# Side-chain swaps in a nanobody against a Lactobacillus protein

The target is an ADP ribosyltransferase domain-containing protein from Lactobacillus.

Target sequence: MAISKYTSSDSYKINAALRHGEELDDDMKNLQYYLDSALTKLPKYDGDKPLQRDYFFTPDGAMEFMQQFTDGDEFMDKAYISSSKGHYGEGTEQVHVTIVKSETGRDISKYNSDEKEVLFARNTKFRVSNIKLGDDDIWYMDWSEIVE

Starting nanobody, numbered sequentially: QVQLQESGGGTVQPGGSLKLSCSAAPEITSSIYDIGWFRQAPGQEREFVAGIIWYNDRPYYADSVKGRFTISRDNAMNAVYLQMNSVKAEDTAVYYCAARLLGSTRSGPRGYAYWGQGTQVTVSS

The two are predicted to dock like this:
């Protein structure tokens, strides 16, 4: 199934290609097609808790990554965005994102219960706020989904 | 091509010690966030044991092995070691080393891009 394939290592490959505007090979085109279709059929996440997303970088890599975000600005991710309903970083992450508003995120936790995953479709837009470097040397920011 | 290779598995008595090694291919070392050890006993899912963050050599451990296992790294040899002390019967498993790359956003085994072939550790009297 496309969702099970996405929750494997294949997510890194398809997402890198989408973010860089690269041509997908046939296998990744099939994954995109079926994943886009499946996401329209799954229940939206409608829980009270914010969603979490962590990045594993070096401190310098995190600082470079954070350069693309400015407090109050919008961005659109060309790739799929994975998040968790209750999974928080282990204290080893360098960037911790709290998705404070989810409108279109789809609950796929029955396919990936270990991560309690909620998945956002391609080209989802967010507004960034509350960017800070914490006393624990972890970058924090909030993302709020924008639906137009 | 082999990107990670384990060695050092074998049979050890309860309470004994064993040292596992993981060699990382030079071509992947600039991309590594951490090397983790996982283990899998028959009929069980793969579970995290210990990891070491590449850029600062910071170790971290599963609760079940804290105080008994030590993970360390030798930069000159691109090697990671798992020193297993005070071993118990429940430590019997195939042990795998795995590499998680910079920029990863998945936790647990799904976050690791490269895996070794595994080395058997058997704790028996």
């Amino acid at each position: 199934m496309a969702i099970s394939k996405y929750t494997s290592s294949d997510s890194y490959k398809i997402n890198a290609a989408l973010r860089h505007g690269e041509e997908l090979d046939d296998d990744m085109k099939n994954l995109q097609y079926y994943l886009d279709s499946a996401l329209t059929k799954l229940p939206k996440y409608d829980g009270d808790k914010p969603l979490q997303r962590d990045y594993f970088f070096t401190p310098d890599g995190a600082m470079e990554f954070m350069q693309q975000f400015t407090d109050g600005d919008e961005f659109m991710d060309k790739a799929y965005i994975s998040s968790s309903k209750g999974h928080y970083g282990e204290g080893t992450e360098q960037v911790h994102v709290t998705i404070v508003k989810s409108e279109t995120g789809r609950d796929i936790s029955k396919y990936n219960s270990d991560e309690k995953e909620v998945l956002f479709a391609r080209n989802t837009k967010f507004r960034v706020s509350n960017i800070k470097l914490g006393d624990d040397d972890i970058w924090y920011m909030d993302w709020s989904e924008i639906v137009e | 091509q082999v990107q990670l290779q384990e060695s050092g598995g074998g049979t050890v008595q309860p309470g004994g010690s064993l040292k596992l090694s993981c060699s990382a291919a030079p071509e992947i070392t600039s991309s590594i966030y951490d090397i983790g050890w996982f283990r899998q006993a028959p009929g069980q899912e793969r579970e995290f044991v210990a990891g070491i963050i590449w850029y600062n050599d910071r170790p971290y451990y599963a609760d079940s092995v804290k105080g008994r296992f030590t993970i360390s790294r030798d930069n000159a040899m691109n090697a990671v070691y798992l020193q297993m002390n005070s071993v118990k019967a429940e430590d019997t498993a195939v042990y795998y080393c795995a590499a998680r790359l910079l920029g990863s956003t998945r936790s647990g085994p799904r976050g690791y891009a490269y895996w070794g072939q595994g080395t058997q550790v058997t704790v028996s009297s």

Every structure and binding effect here is predicted, and none is measured.

## CDR1 and CDR3

What does A113H do in CDR3, where alanine has no lasting target contact?

Result: Predicted affinity is higher, and this mutant becomes the parent sequence. His113 grazes the target's Ser9 and Tyr12, so the longer side chain probably helps by reaching that helix.

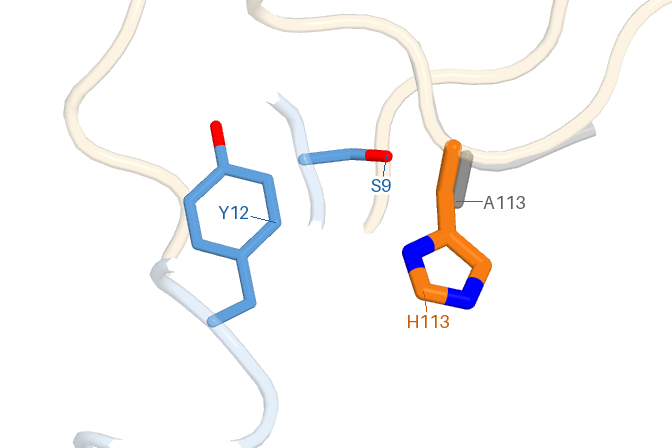
A113H beside target Ser9 and Tyr12, with the old side chain gray, the new one orange and the target blue. Each close-up shows one of several predicted models, with close polar atoms joined by dashes; the text goes by what most predictions agree on, which may be fewer bonds.

What follows from Y33H with S104A? In CDR1, Tyr33 lies against the target's Phe56 and Phe57 and hydrogen-bonds to its Thr92 backbone. Ser104 touches target Tyr12 and pairs backbones with Phe56.

Result: The mutant is expected to be a stronger binder, and both swaps carry forward. His33 keeps tyrosine's contacts and adds a hydrogen bond to target Gln94, while Ala104 shifts its packing to Phe56. His113 now rests on target Tyr12. Either swap could be responsible.

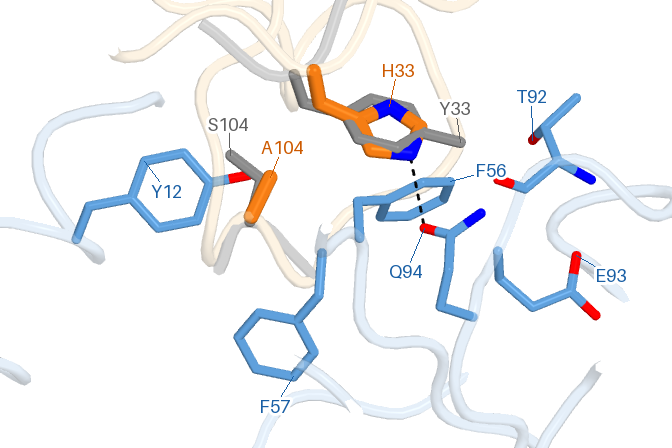
Y33H and S104A with target Tyr12, Phe56, Phe57, Thr92 and Gln94.

## CDR2 and the body of CDR3

How does Y60S with R110Y fare? Tyr60 in CDR2 covers the target's Thr92, and Arg110 hydrogen-bonds to its Thr7 and Asn112.

Result: Predicted affinity is lower, so the parent sequence stays. Ser60 loses contact, and Tyr110 lies against target Thr7, Ser8, Asn112 and Glu115 without arginine's hydrogen bonds. Either loss could matter.

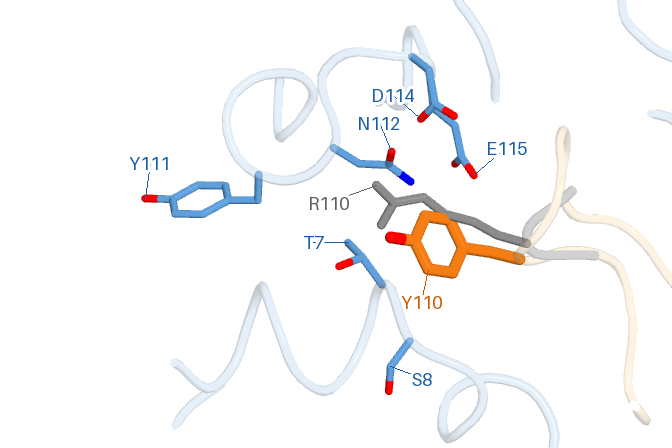
R110Y among target Thr7, Ser8, Asn112 and Glu115.

What about L101E, T105A and Y112V together? Leu101 and Tyr112 only brush the target's Phe56 and Ser9, respectively, while Thr105 sits on its Arg53 and Tyr55.

Result: This mutant is expected to be a much weaker binder, and its pose shifts. Val112's backbone bonds to target Tyr12, but Ala105 leaves the strand, and CDR2 loses hydrogen bonds to target Gly91 and Gln94. Lost packing at 105 may contribute.

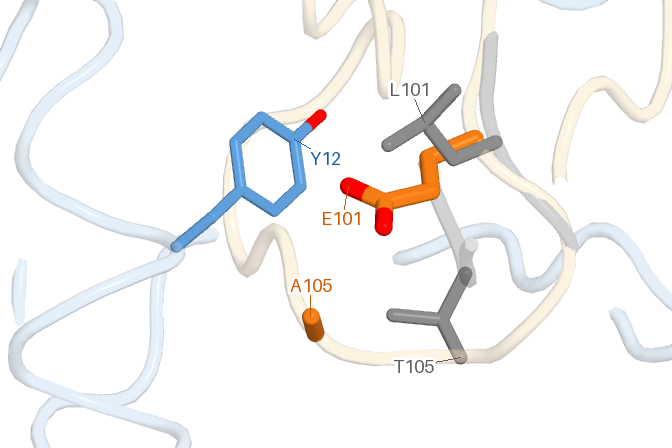
T105A and L101E near target Tyr12, with the old binder laid onto the new pose.

What happens with S107I and G108L, where Ser107 touches the target's Tyr88 and Gly108 has no stable contact?

Result: The swaps lower predicted affinity. Ile107 keeps Tyr88, and both new side chains reach target Glu115, leucine only faintly. The contacts don't explain the drop, though the loop may need glycine's flexibility.

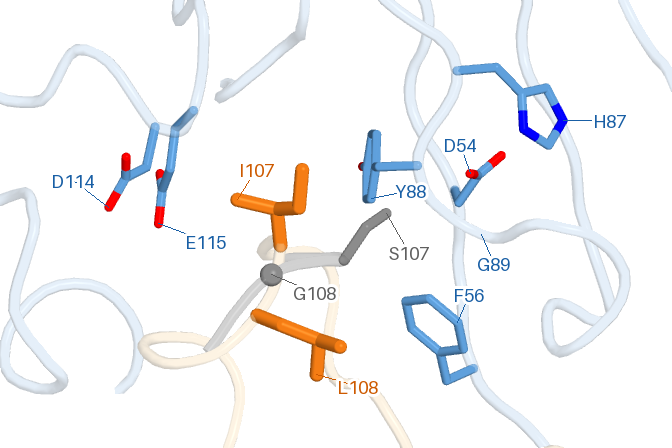
S107I and G108L near target Tyr88 and Glu115.

What comes of A104M with R106H? Ala104 nestles against the target's Phe56. Arg106 forms salt bridges with its Glu115 and Glu117 and hydrogen bonds with Tyr6, Ser11, Tyr12 and Ser82.

Result: A weaker binder is expected. Met104 keeps the backbone pairing but leans on target Tyr12. His106 touches Tyr12 and Ser82 yet loses both glutamates, a plausible cost.

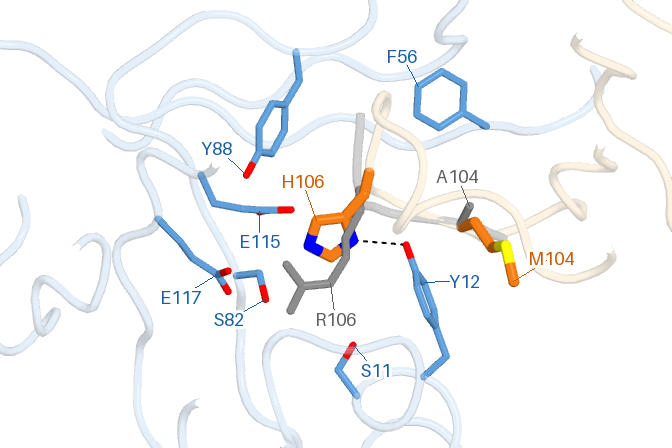
R106H and A104M with target Tyr12, Phe56, Ser82, Glu115 and Glu117.

How do L102F, R110F and G111P combine? Leu102 rests on the target's Phe57 and Thr58, Arg110 bonds to its Thr7 and Asn112, and Gly111's backbone bonds to its Tyr12.

Result: Predicted affinity is far lower. Phe102 keeps leucine's partners, but Phe110 and Pro111 both disengage. Phenylalanine's side chain cannot replace arginine's hydrogen bonds, and proline lacks a backbone NH, so either may be at fault.

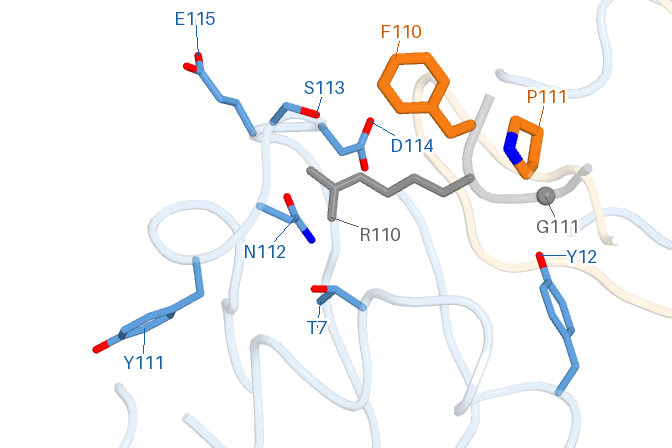
R110F and G111P near target Thr7, Tyr12 and Asn112.

What do R106Y, G108Y and G111W do? Arg106 holds the target's Glu115 and Glu117, Gly108 is free, and Gly111 bonds to target Tyr12.

Result: The mutant is expected to be a far weaker binder, in a shifted pose. Tyr106 moves to target Ser11, Tyr12 and Asn15, Tyr108 skims Glu115, and Trp111 meets Phe56. Three new rings probably overcrowd the loop.

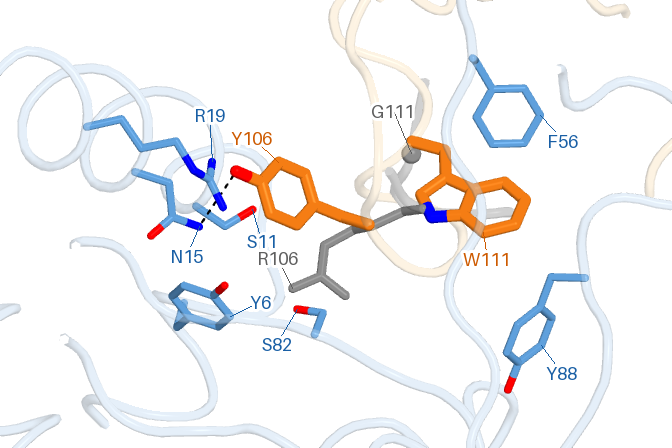
R106Y and G111W with target Ser11, Asn15 and Phe56.

Does T105V alone matter, given that threonine lies on the target's Arg53 and Tyr55?

Result: Predicted affinity is lower. Valine, similar in shape but without the hydroxyl, keeps both contacts. Neighbouring Arg106, however, lets go of target Tyr6 and Thr7, suggesting an indirect cost.

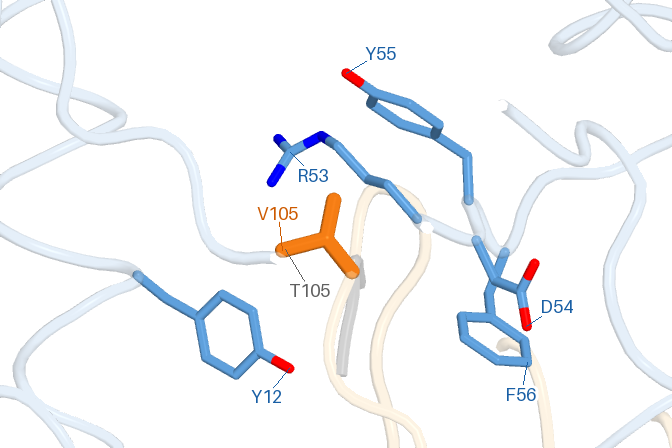
T105V against target Arg53 and Tyr55.

What does L102V change, where leucine spans the target's Phe57 and Thr58?

Result: Predicted affinity is about the same, and the parent sequence is retained. Val102 keeps only Phe57, so the Thr58 contact seems dispensable.

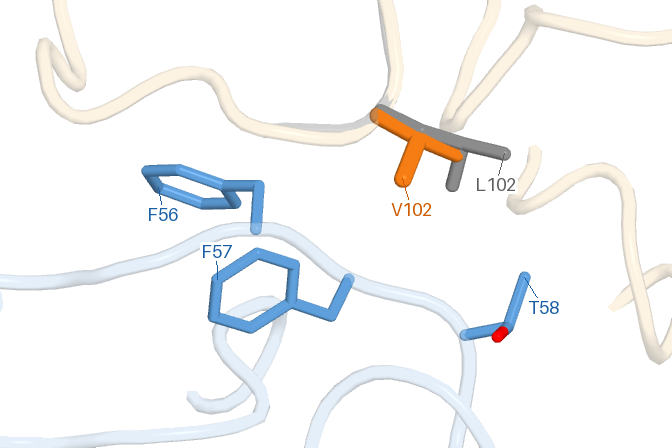
L102V beside target Phe57 and Thr58.

## The CDR2 aromatics

What is the effect of Y60W, where tyrosine covers the target's Thr92?

Result: The mutant is expected to bind about equally well and is not kept. Trp60 also covers Thr92, its larger ring apparently adding nothing.

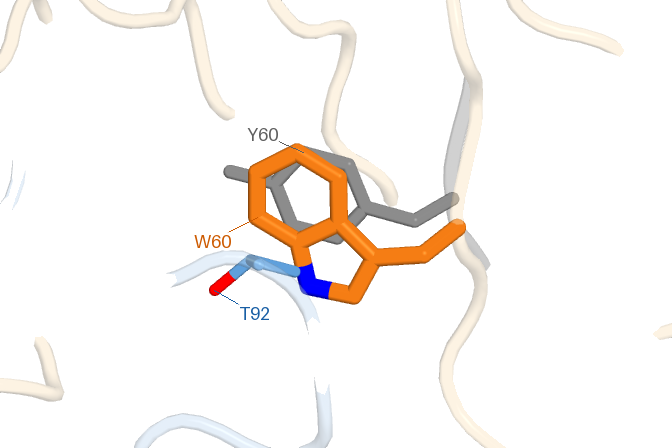
Y60W over target Thr92.

And W54F, where tryptophan makes no consistent target contact?

Result: Predicted affinity is essentially unchanged, and Trp54 stays. Phe54 also stands clear of the target, which probably explains the indifference.

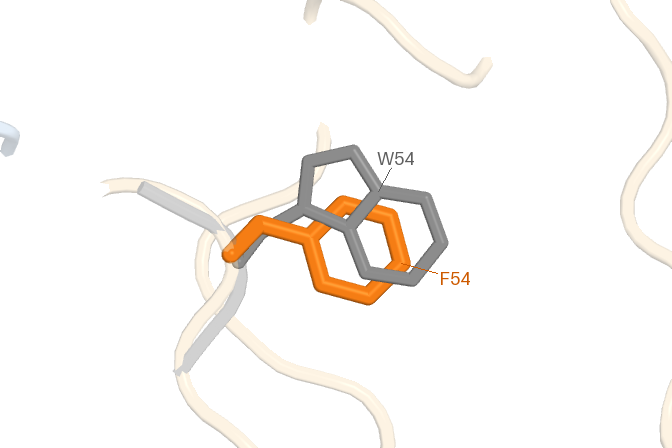
W54F, with no target residue close enough to draw.

## Around the target's central strand

What happens on reverting with H33Y and H113A? His33 touches the target's Phe56 and Phe57 and bonds to its Thr92 and Gln94, while His113 rests on its Tyr12.

Result: A much weaker binder is expected. Tyr33 lacks the Gln94 bond, and Ala113 merely grazes target Ser9. The histidines appear valuable, though their shares are not separated here.

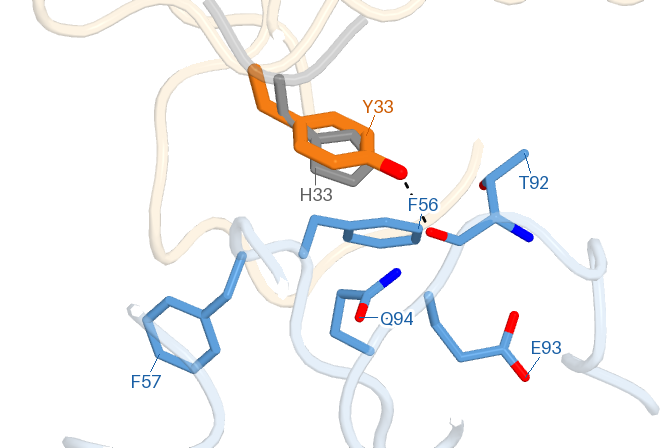
H33Y with target Phe56, Phe57, Thr92 and Gln94.

How does G103L with T105M fare? Gly103 pairs backbones with the target's Phe56, and Thr105 lies on its Arg53 and Tyr55.

Result: Predicted affinity is much lower. Leu103 keeps the pairing and adds target Phe57, while Met105 trades Arg53 for Arg19. Arg106 loses hydrogen bonds to target Tyr6 and Tyr12, so the added bulk may displace the loop.

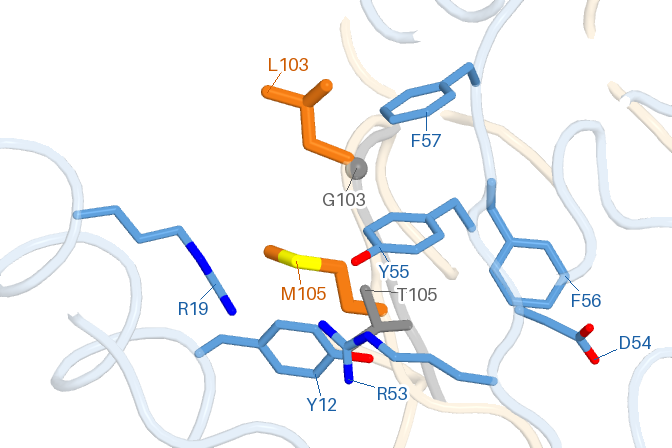
T105M and G103L near target Arg19, Arg53, Tyr55 and Phe57.

What follows from H33Y, L101F and T105P? His33 bonds to the target's Thr92 and Gln94, Leu101 skims its Phe56, and Thr105 touches its Arg53 and Tyr55.

Result: The mutant is expected to be a far weaker binder. Tyr33 and Pro105 retain those contacts, and Phe101 remains marginal. CDR2 loses its bonds to target Gly91 and Gln94, a possible cause that cannot be assigned to one swap.

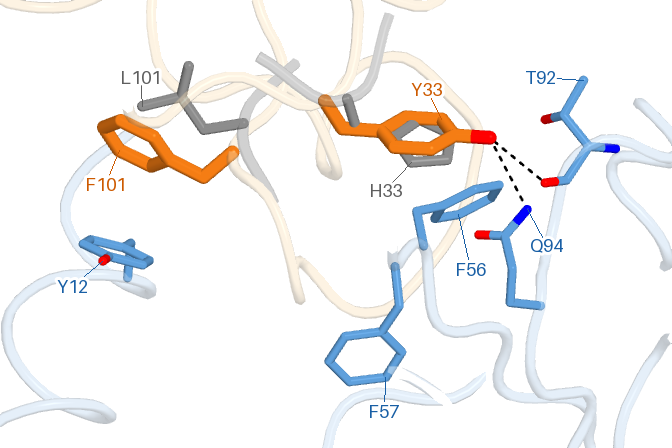
H33Y and L101F with target Tyr12, Phe56, Thr92 and Gln94.

What do W54F, T105V and R106L do together? Trp54 is out of contact, Thr105 sits on the target's Arg53 and Tyr55, and Arg106 bridges its Glu115 and Glu117.

Result: Predicted affinity is higher, and this mutant becomes the parent sequence. Phe54 stays clear, and Val105 adds a backbone bond to target Tyr12. Leu106 pairs backbones with target Asp54 and fits against Ser82, Ser83 and both glutamates. The binder's Arg110 now forms the Glu117 salt bridge, and its framework Arg46 pairs with target Asp114. Since W54F alone is neutral and T105V alone unfavorable, leucine probably drives the gain, perhaps with valine's help.

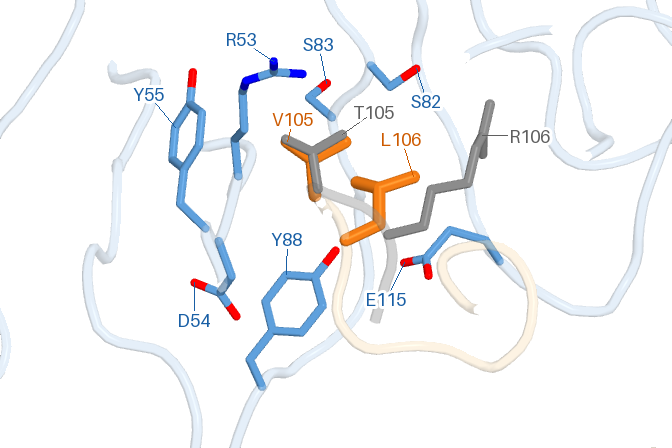
R106L and T105V with target Arg53, Asp54, Tyr55, Ser82, Ser83 and Glu115.

What about H33R, A104S and G108T? His33 contacts the target's Phe56, Phe57 and Gln94, Ala104 pairs backbones with its Phe56, and Gly108's backbone bonds to its Glu115.

Result: Predicted affinity is far lower. Arg33 keeps histidine's partners and adds target Thr92, but Ser104 disengages and Thr108 loses the backbone bond. Serine holds Phe56 in the starting nanobody, so the combination may be what unseats CDR3.

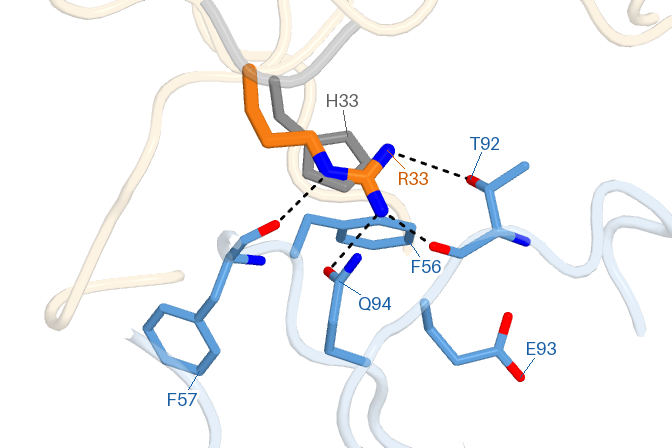
H33R with target Phe56, Phe57, Thr92 and Gln94.

## The whole interface

The best design carries Y33H, W54F, S104A, T105V, R106L and A113H, and is expected to be a much stronger binder than the starting nanobody.

Final sequence: QVQLQESGGGTVQPGGSLKLSCSAAPEITSSIHDIGWFRQAPGQEREFVAGIIFYNDRPYYADSVKGRFTISRDNAMNAVYLQMNSVKAEDTAVYYCAARLLGAVLSGPRGYHYWGQGTQVTVSS

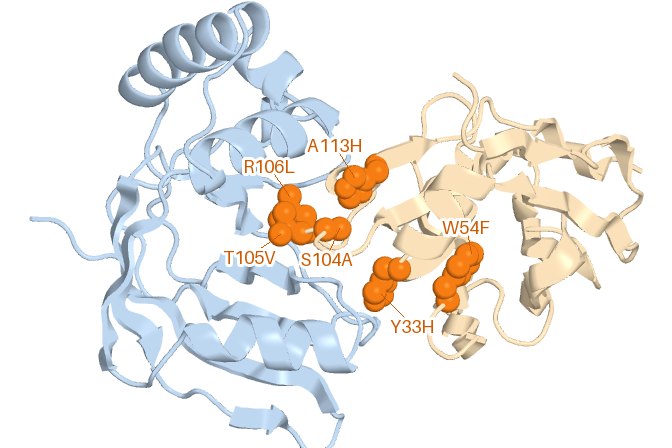
The final complex, with the target pale blue, the binder pale orange and the changed side chains as orange spheres.

The predictions favor a CDR3 that pairs backbones with the target's Asp54 and Phe56, using small residues at 103 and 104 and a compact, branched one at 105. At 106 they favor leucine, alongside Val105, with Arg110 supplying the charge for target Glu117. They also favor histidine at 33, by target Phe56, Phe57 and Gln94, and at 113, by target Tyr12.

Binder position 60 accepts tyrosine or tryptophan over target Thr92, 102 accepts leucine or valine, and 54 takes tryptophan or phenylalanine equally. The changes to avoid are T105V on its own, rings at 106 or 110, and replacing Gly103, Gly108 or Gly111, although the ring and glycine warnings rest only on mutants with several swaps.